Side-chain replacements in a minibinder against a Leptospira ankyrin repeat protein

The target was an ankyrin repeat protein from Leptospira: MGRHISDFSIYFASDRNMILTVLRSPKILEKLLQAGLDPNRIYGFKKNLLVNGRWIDGIEEDTFLILCLEDSNEASINSLQLLLKYGAKTDLAVKRYSLGKESLYSPHTALENPYYDFSRKRKIFTEWMKRRP

The starting design was a 66-residue minibinder: ERERERERERERELKSIAREFIKAIGVPPSSRRIFRAILSFLVVVVDPSLASELVRNPSKLSFILN

Folding the sequences together gives this model.
């Protein structure tokens, strides 16, 4: 079962634009990390799902790391390095919906997407994992 | 007493970051509605204990933002 909707204080934003803005501003992200931002905190977002002919409310989960890896904006490349430096877990999976069904989505899932050129972020992520004992 | 001073220091720091956030998105700095929305977001991501309090009592966020 998912986390309760009241545990997601930013679910009022049905989009990820505030997080993406931070990710595209590495200077701001670094200040937030220094101020106590937990790079492993899971955020919930409302999602309307069509299940058996009925619309229901679901909650999709995301992290700064997953959103950073999915972001094609070059400005977020330095934010990937910052998140890893501050302890972002490389294997923290979240709940997302694919084809109307709940699925687990991880940083590795994001990097395996064949539709995006993530070569720089994939290289940074892979090199980081090689350096961890 | 010391807890209250640390809260004021965090508030000042987050307000400074919110002003940088406004510059990054290119919104006019006079937009008080957008500034308050940004500051609310920053509070939530930095201090999850304060986020829980704001869910129960939204008026505390209004006090912080003013």
């Amino acid at each position: 079962m998912g986390r309760h909707i009241s545990d997601f204080s930013i679910y009022f934003a049905s989009d990820r634009n505030m997080i993406l803005t931070v990710l595209r501003s590495p200077k701001i992200l670094e200040k937030l990390l220094q101020a106590g931002l937990d790079p492993n905190r899971i955020y919930g977002f409302k999602k309307n799902l069509l299940v058996n002919g009925r619309w229901i409310d679901g909650i999709e989960e995301d992290t700064f790391l997953i959103l950073c890896l999915e972001d094609s904006n070059e400005a977020s490349i330095n934010s990937l390095q910052l998140l890893l430096k501050y302890g972002a877990k490389t294997d923290l999976a979240v709940k997302r919906y694919s084809l109307g069904k709940e699925s687990l989505y991880s940083p590795h899932t994001a990097l395996e997407n064949p539709y995006y050129d993530f070569s720089r972020k994939r290289k940074i992520f892979t090199e980081w994992m090689k350096r961890r004992p | 007493e010391r807890e209250r001073e640390r809260e004021r220091e965090r508030e000042r720091e987050l307000k400074s970051i919110a002003r940088e956030f406004i510059k990054a998105i290119g919104v006019p700095p006079s937009s008080r509605r957008i500034f308050r929305a940004i500051l609310s977001f920053l509070v939530v991501v930095v201090d999850p204990s304060l986020a829980s309090e704001l869910v129960r009592n939204p008026s505390k966020l209004s006090f912080i933002l003013n």

All structures and outcomes were computed rather than measured, each effect coming from a comparison of predicted interfaces.

1. The first candidate carried L42Y in the binder's second helix, where Leu42 rested against the target's Leu32. The replacement was predicted to reduce affinity greatly, and the starting design remained the parent sequence. The variant could not be placed reliably on the target. One plausible reason was that tyrosine brought a hydroxyl into a nonpolar contact, where burial without a hydrogen-bonding partner is costly.

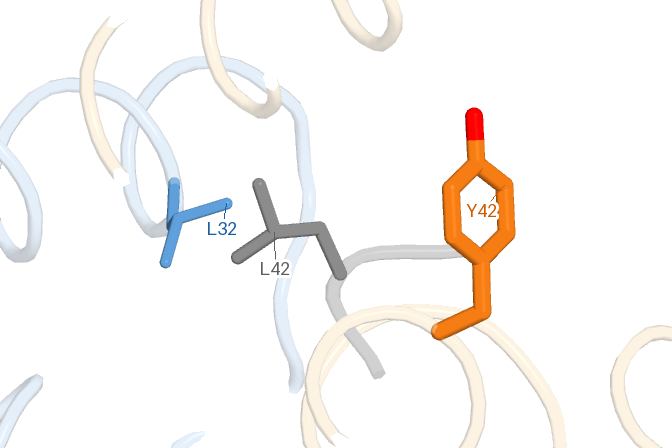
L42Y beside target Leu32, with the old side chain gray, the new one orange and the target residue blue. The close-ups each come from a single predicted structure, whose polar contacts are dashed; the text counts only contacts that most of the models share.

2. E13H+F21Q changed the first helix, where Glu13 grazed target Lys31 and Ala35, and Phe21 lay against target Met18, Thr21 and Val22. This candidate fell far short of the parent sequence in predicted binding. No dependable arrangement of the complex emerged. Trading an aromatic ring for a polar amide on a largely hydrophobic patch looked the likelier cause, although the two replacements were not separated.

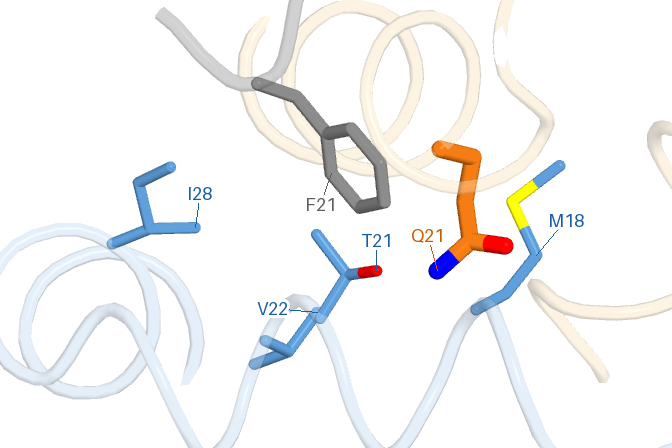
F21Q, laid onto the earlier design's pose, with target Met18, Thr21, Val22 and Ile28.

3. V46I lengthened a second-helix valine that touched the target's Ala35. Incorporating it was predicted to leave affinity about the same, and it was not kept. Ile46 reached target Leu32 and Leu37 as well as Ala35, so there was apparently room for another carbon, but the wider contact brought no clear benefit.

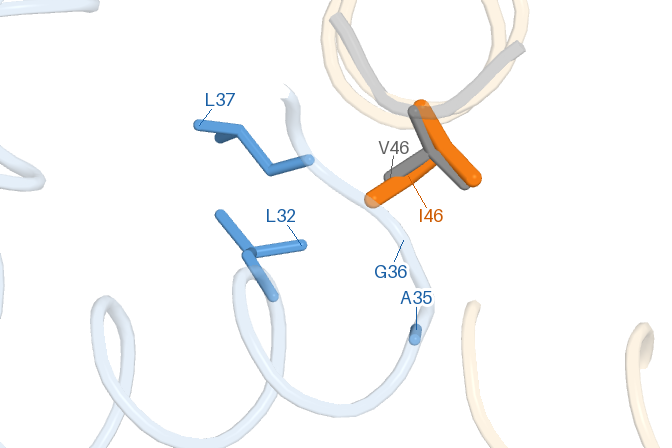
V46I with target Leu32, Ala35, Gly36 and Leu37.

4. E20R+L42F altered both the first and second helices. Binder Glu20 had leaned on target Ile28 and Lys31, forming a salt bridge with the lysine, while Leu42 met target Leu32. Much weaker binding was computed for the pair, and the binder's position became uncertain. Arginine would have turned an attraction to Lys31 into a repulsion, a reasonable suspect, though this candidate alone could not apportion the loss.

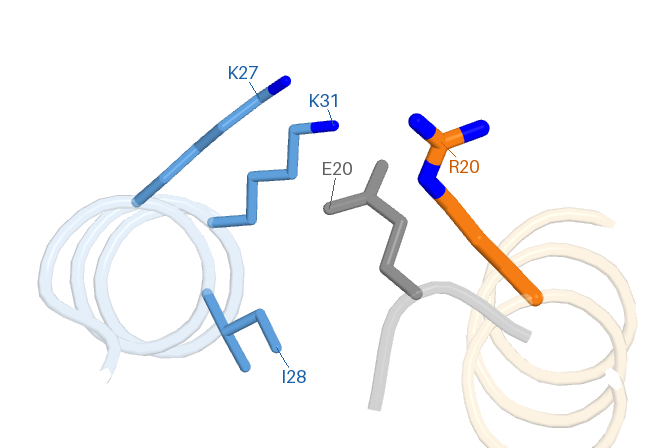
E20R, superimposed on the earlier design's pose, with target Lys27, Ile28 and Lys31.

5. A24E replaced a first-helix alanine that only brushed the target's Ser25 and Ile28. In the prediction it appeared favorable to binding, and this candidate became the parent sequence. Glu24 settled against Ser25, and binder Phe21 gained a contact with target Ile28. A polar side chain probably suited the neighborhood of the serine better than a methyl group did, and the adjusted packing of Phe21 may also have helped.

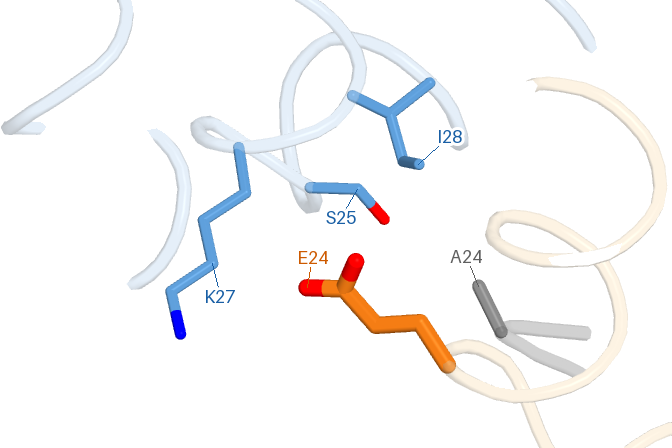
A24E with target Ser25, Lys27 and Ile28.

6. P48T+S52I lay in the third helix, where Pro48 had slight contact with target Arg41 and Ser52 with target Ser9. This binder was predicted to hold the target about as well as the parent sequence, which stayed unchanged. Thr48 made a hydrogen bond to Arg41, while Ile52 found no steady partner. The new bond may have done little more than replace bonds to water.

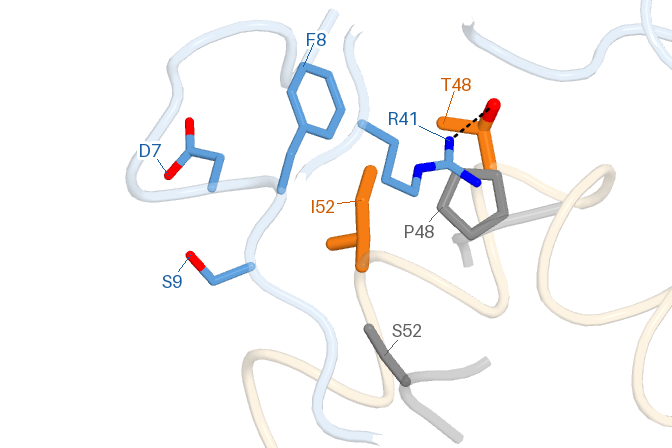
P48T+S52I with target Asp7, Phe8, Ser9 and Arg41.

7. F21Y+F41M changed two aromatic residues. In the parent sequence, Phe21 contacted target Thr21, Val22 and Ile28, and Phe41, on the second helix, sat among target Phe12, Met18, Ile19 and Val22. The combination was modelled as strongly affinity-reducing, with no well-defined complex. Either an added hydroxyl at position 21 or the loss of the ring at 41 could have disturbed this hydrophobic cluster.

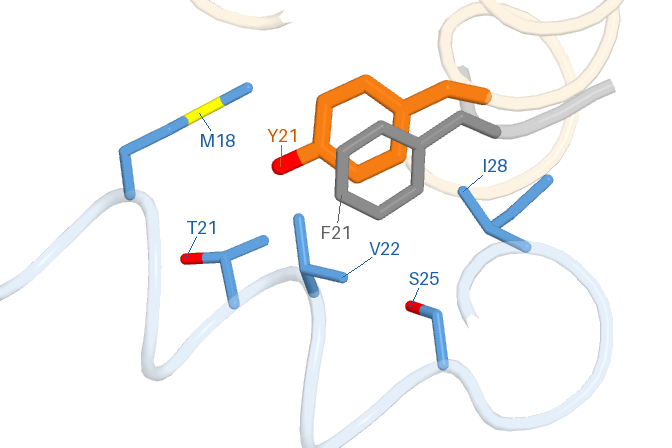
F21Y with target Met18, Thr21, Val22, Ser25 and Ile28.

8. E24R+V45F replaced binder Glu24, which lay against target Ser25, and second-helix Val45, which nestled against target Leu37 and Tyr43. The candidate was predicted to underperform the parent sequence by a wide margin. Its contacts could not be assigned with confidence. The phenyl ring may have been too large for the valine's space, but the charge reversal could also have contributed.

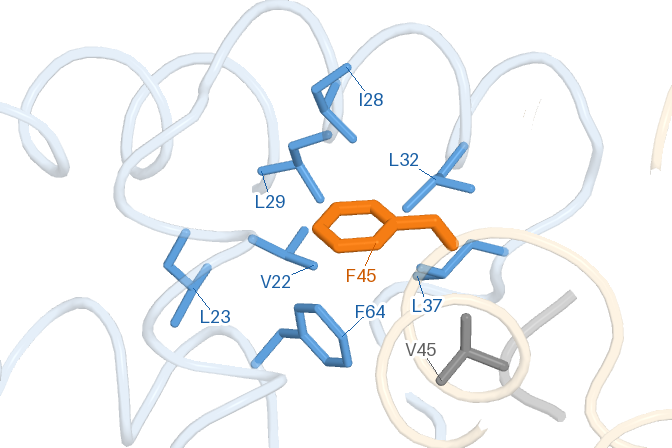
V45F, laid onto the earlier design's pose, with target residues including Leu29, Leu32, Leu37 and Phe64.

9. E24D shortened the binder's acidic side chain next to target Ser25 by one methylene. Incorporating it was not expected to alter affinity appreciably, so Glu24 stayed. Asp24 formed a hydrogen bond with Ser25 where glutamate had simply packed, suggesting that the two ways of meeting the serine were worth about the same.

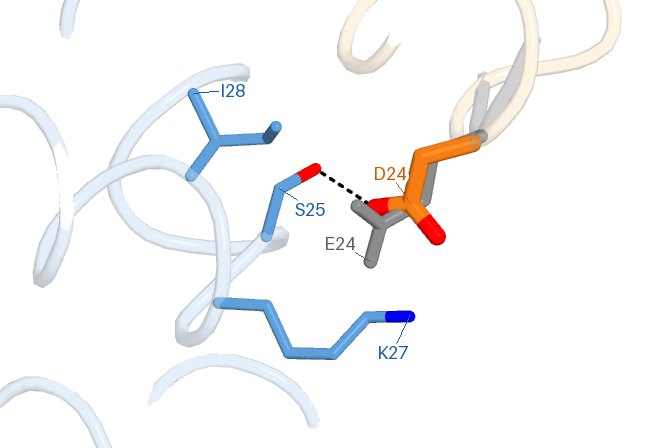
E24D with target Ser25, Lys27 and Ile28.

10. E24K+I25G changed neighbors in the first helix, Glu24 against target Ser25 and Ile25 in glancing contact with target Thr21 and Ser25. The computed result was much weaker binding, without a trustworthy placement of the binder. Lysine may have been unwelcome near the target's Lys27, and glycine both removes a hydrophobic side chain and tends to destabilize helices. Their effects could not be told apart.

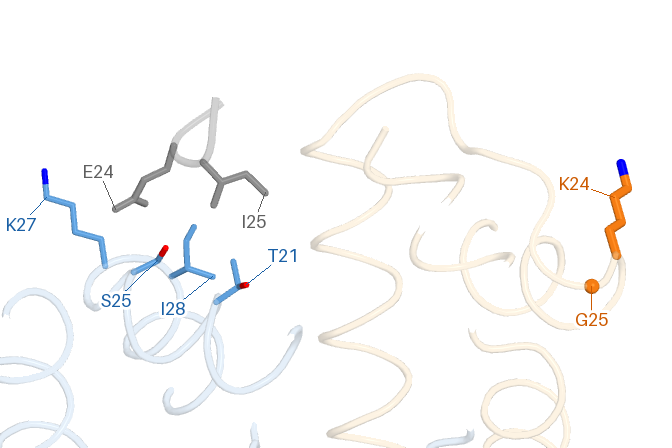
E24K+I25G, superimposed on the earlier design's pose, with target Thr21, Ser25, Lys27 and Ile28.

11. F41H+L42M altered adjacent second-helix residues, of which Phe41 touched target Phe12, Met18, Ile19 and Val22, and Leu42 touched target Leu32. The pair appeared highly unfavorable to modelled binding, and the geometry of the complex was unresolved. Histidine, smaller and more polar than phenylalanine, was probably a poor partner for that greasy surface, though methionine could have shared the responsibility.

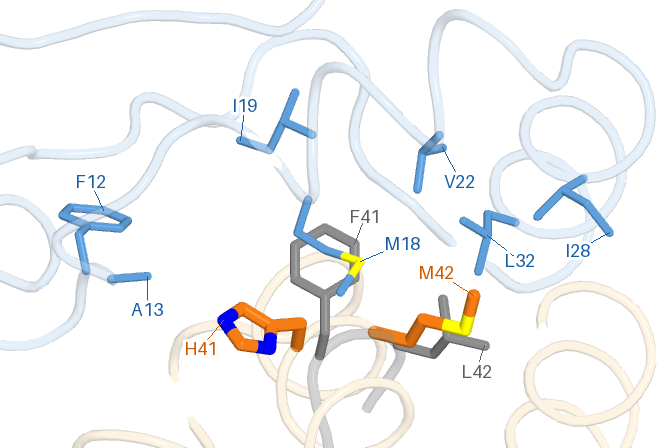
F41H+L42M with target residues including Phe12, Met18, Ile19, Val22 and Leu32.

12. F41L changed only the binder ring that lay among target Phe12, Met18, Ile19 and Val22. This binder was predicted to stick far less well than the parent sequence, and it had no reliable bound position. Since leucine is also nonpolar, hydrophobicity alone seemed insufficient here. The broad, flat ring was probably needed to span those target side chains.

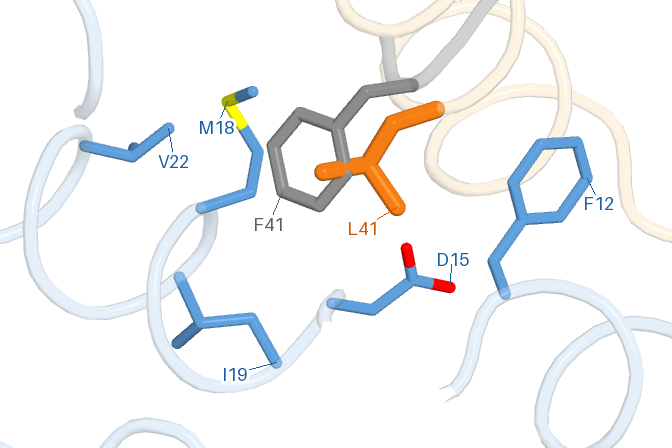
F41L with target Phe12, Asp15, Met18, Ile19 and Val22.

13. L42W put an indole in place of the binder leucine that met target Leu32. It was predicted to be a strongly affinity-reducing replacement. Trp42 made no consistent contact with the target, and binder Val46 lost its contact with target Ala35. The double ring presumably did not fit, and disturbed the packing one helical turn away.

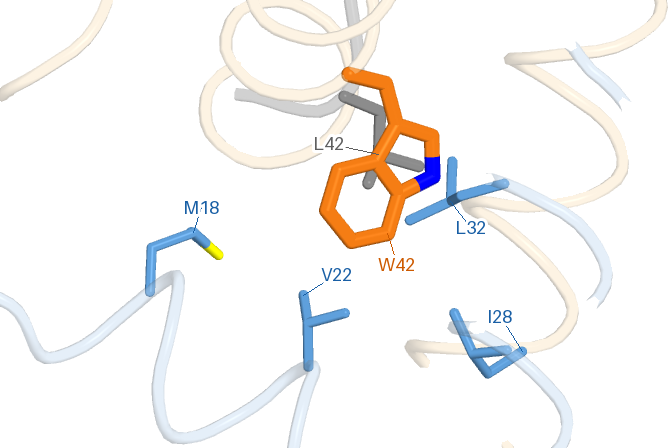
L42W with target Met18, Val22, Ile28 and Leu32.

14. S31N+L42F combined a replacement at binder Ser31, a loop residue with no steady target contact, with another at Leu42, opposite target Leu32. The candidate outperformed the parent sequence in predicted binding, and both replacements were carried forward alongside A24E. Phe42 kept the contact with Leu32, Asn31 found no stable partner, and binder Ile17 now reached target Ile28. A plain phenyl ring may have filled the space without tyrosine's hydroxyl or tryptophan's bulk, though a contribution from Asn31 could not be excluded. The result also strengthened the suspicion against E20R in candidate 4.

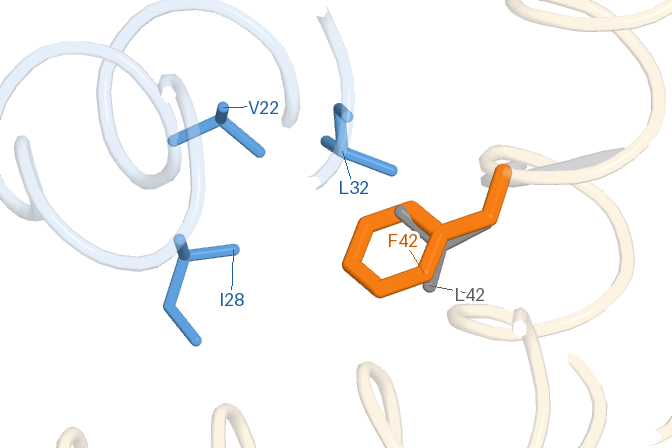
L42F with target Val22, Ile28 and Leu32.

15. S59A removed a hydroxyl from a fourth-helix residue that had no persistent contact with the target. Incorporating it left predicted affinity essentially unchanged, and it was set aside. The binder shifted, Ala59 just reached target Lys46, and binder Val44 lost its packing against target Ile10. These rearrangements apparently amounted to little overall.

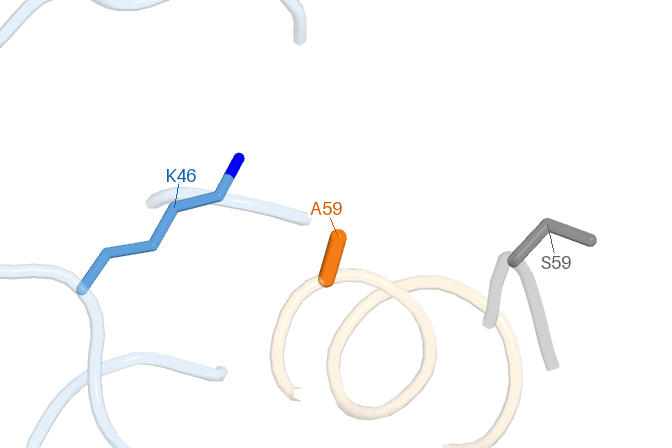
S59A near target Lys46, with the old binder laid onto the new pose.

16. L65F, also in the fourth helix, replaced a leucine that did not steadily engage the target. Binding was computed to be about the same, and the parent sequence was retained. Phe65 lay against the target's Tyr11 and Phe12, an attractive-looking aromatic contact. The contacts did not explain why it brought no gain.

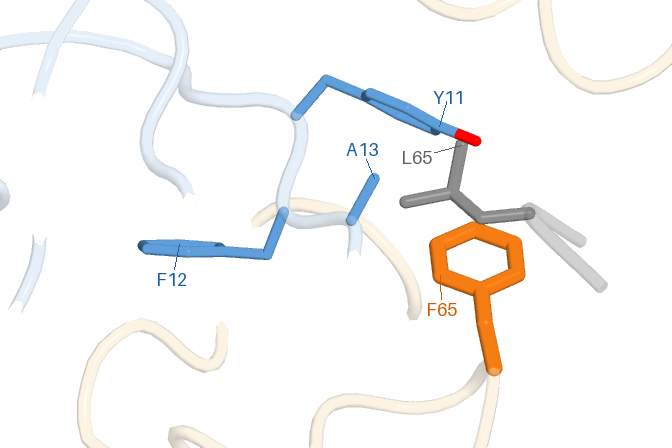
L65F with target Tyr11, Phe12 and Ala13, the old binder superimposed on the new pose.

17. E13Q+V45I changed binder Glu13, which skimmed target Ala35, and Val45, which touched target Leu37 and Tyr43 and made a backbone hydrogen bond to target Arg41. The pair seemed inconsequential for predicted binding and was not adopted. The binder moved, Gln13 came to rest on Ala35, and Ile45 kept both packing partners but lacked the hydrogen bond. Small gains and losses may have cancelled.

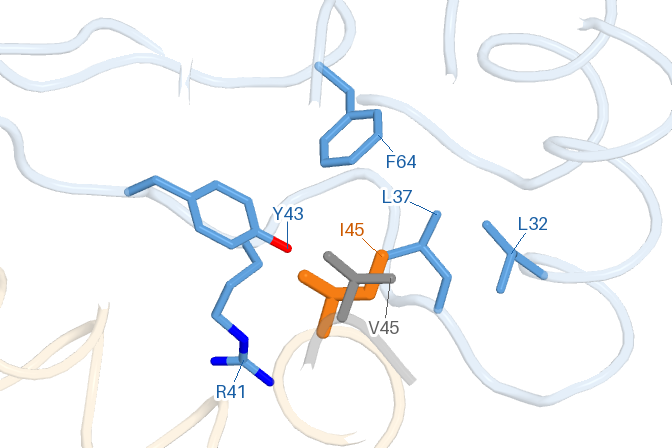
V45I with target Leu32, Leu37, Arg41, Tyr43 and Phe64.

18. V45R replaced that same binder valine, with its side chain against target Leu37 and Tyr43 and its backbone bonded to target Arg41. This binder was predicted to hold the target far more weakly than the parent sequence. No convincing complex was obtained. A long, charged side chain was probably incompatible with a hydrophobic site that accommodated valine or isoleucine.

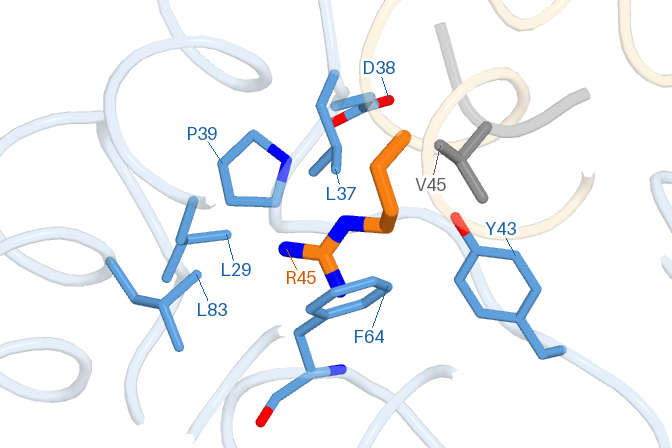
V45R, laid onto the earlier design's pose, with target residues including Leu29, Leu37, Tyr43 and Phe64.

19. E24S exchanged the binder glutamate beside target Ser25 for a short, uncharged polar residue. It was modelled as affinity-neutral, and Glu24 was kept. Ser24 made only light contact with Ser25, while the binder shifted and its Val44 gained a contact with target Phe12. A negative charge at position 24 therefore seemed dispensable, although the new packing may have compensated for its loss.

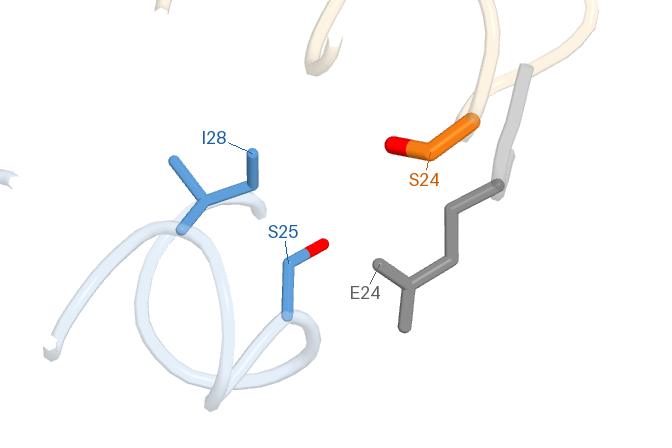
E24S with target Ser25 and Ile28.

The best design overall was candidate 14, which carried A24E+S31N+L42F and was predicted to bind better than the starting design, with a confidently modelled interface: ERERERERERERELKSIAREFIKEIGVPPSNRRIFRAILSFFVVVVDPSLASELVRNPSKLSFILN

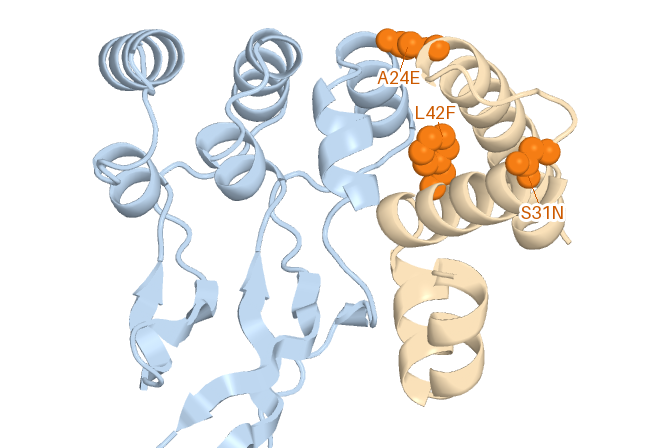
The whole final complex, with the target pale blue, the binder pale orange and the side chains that differ from the start as orange spheres.

The predictions favored a binder that laid a closely fitted hydrophobic face, built mainly from two helices, against this target. On the first helix, Ile17 and Phe21 together covered target Thr21, Val22, Ser25, Ile28, Lys31 and Leu32, while Glu20 formed a salt bridge with target Lys31. Binder position 24 suited glutamate, aspartate or serine beside target Ser25. On the second helix, Ile38 met target Met18, and Phe41, for which even leucine was no substitute, met target Phe12, Met18 and Ile19. Position 42 accepted leucine or phenylalanine against target Leu32, with phenylalanine doing best in the company of Asn31. Binder Val44 and Val45 made backbone hydrogen bonds to target Arg41, and positions 45 and 46 suited valine or isoleucine near target Leu37.

The predictions argued directly against tyrosine or tryptophan at binder position 42 and arginine at 45. Paired replacements also cautioned, less conclusively, against polar groups at 21, histidine or methionine at 41, positive charge at 20 or 24, glycine at 25 and phenylalanine at 45. New contacts from the third and fourth helices brought no predicted gain, so the favored design kept its phenylalanines at 21, 41 and 42, a compact aliphatic residue at 45, and acidic or small polar side chains alongside them.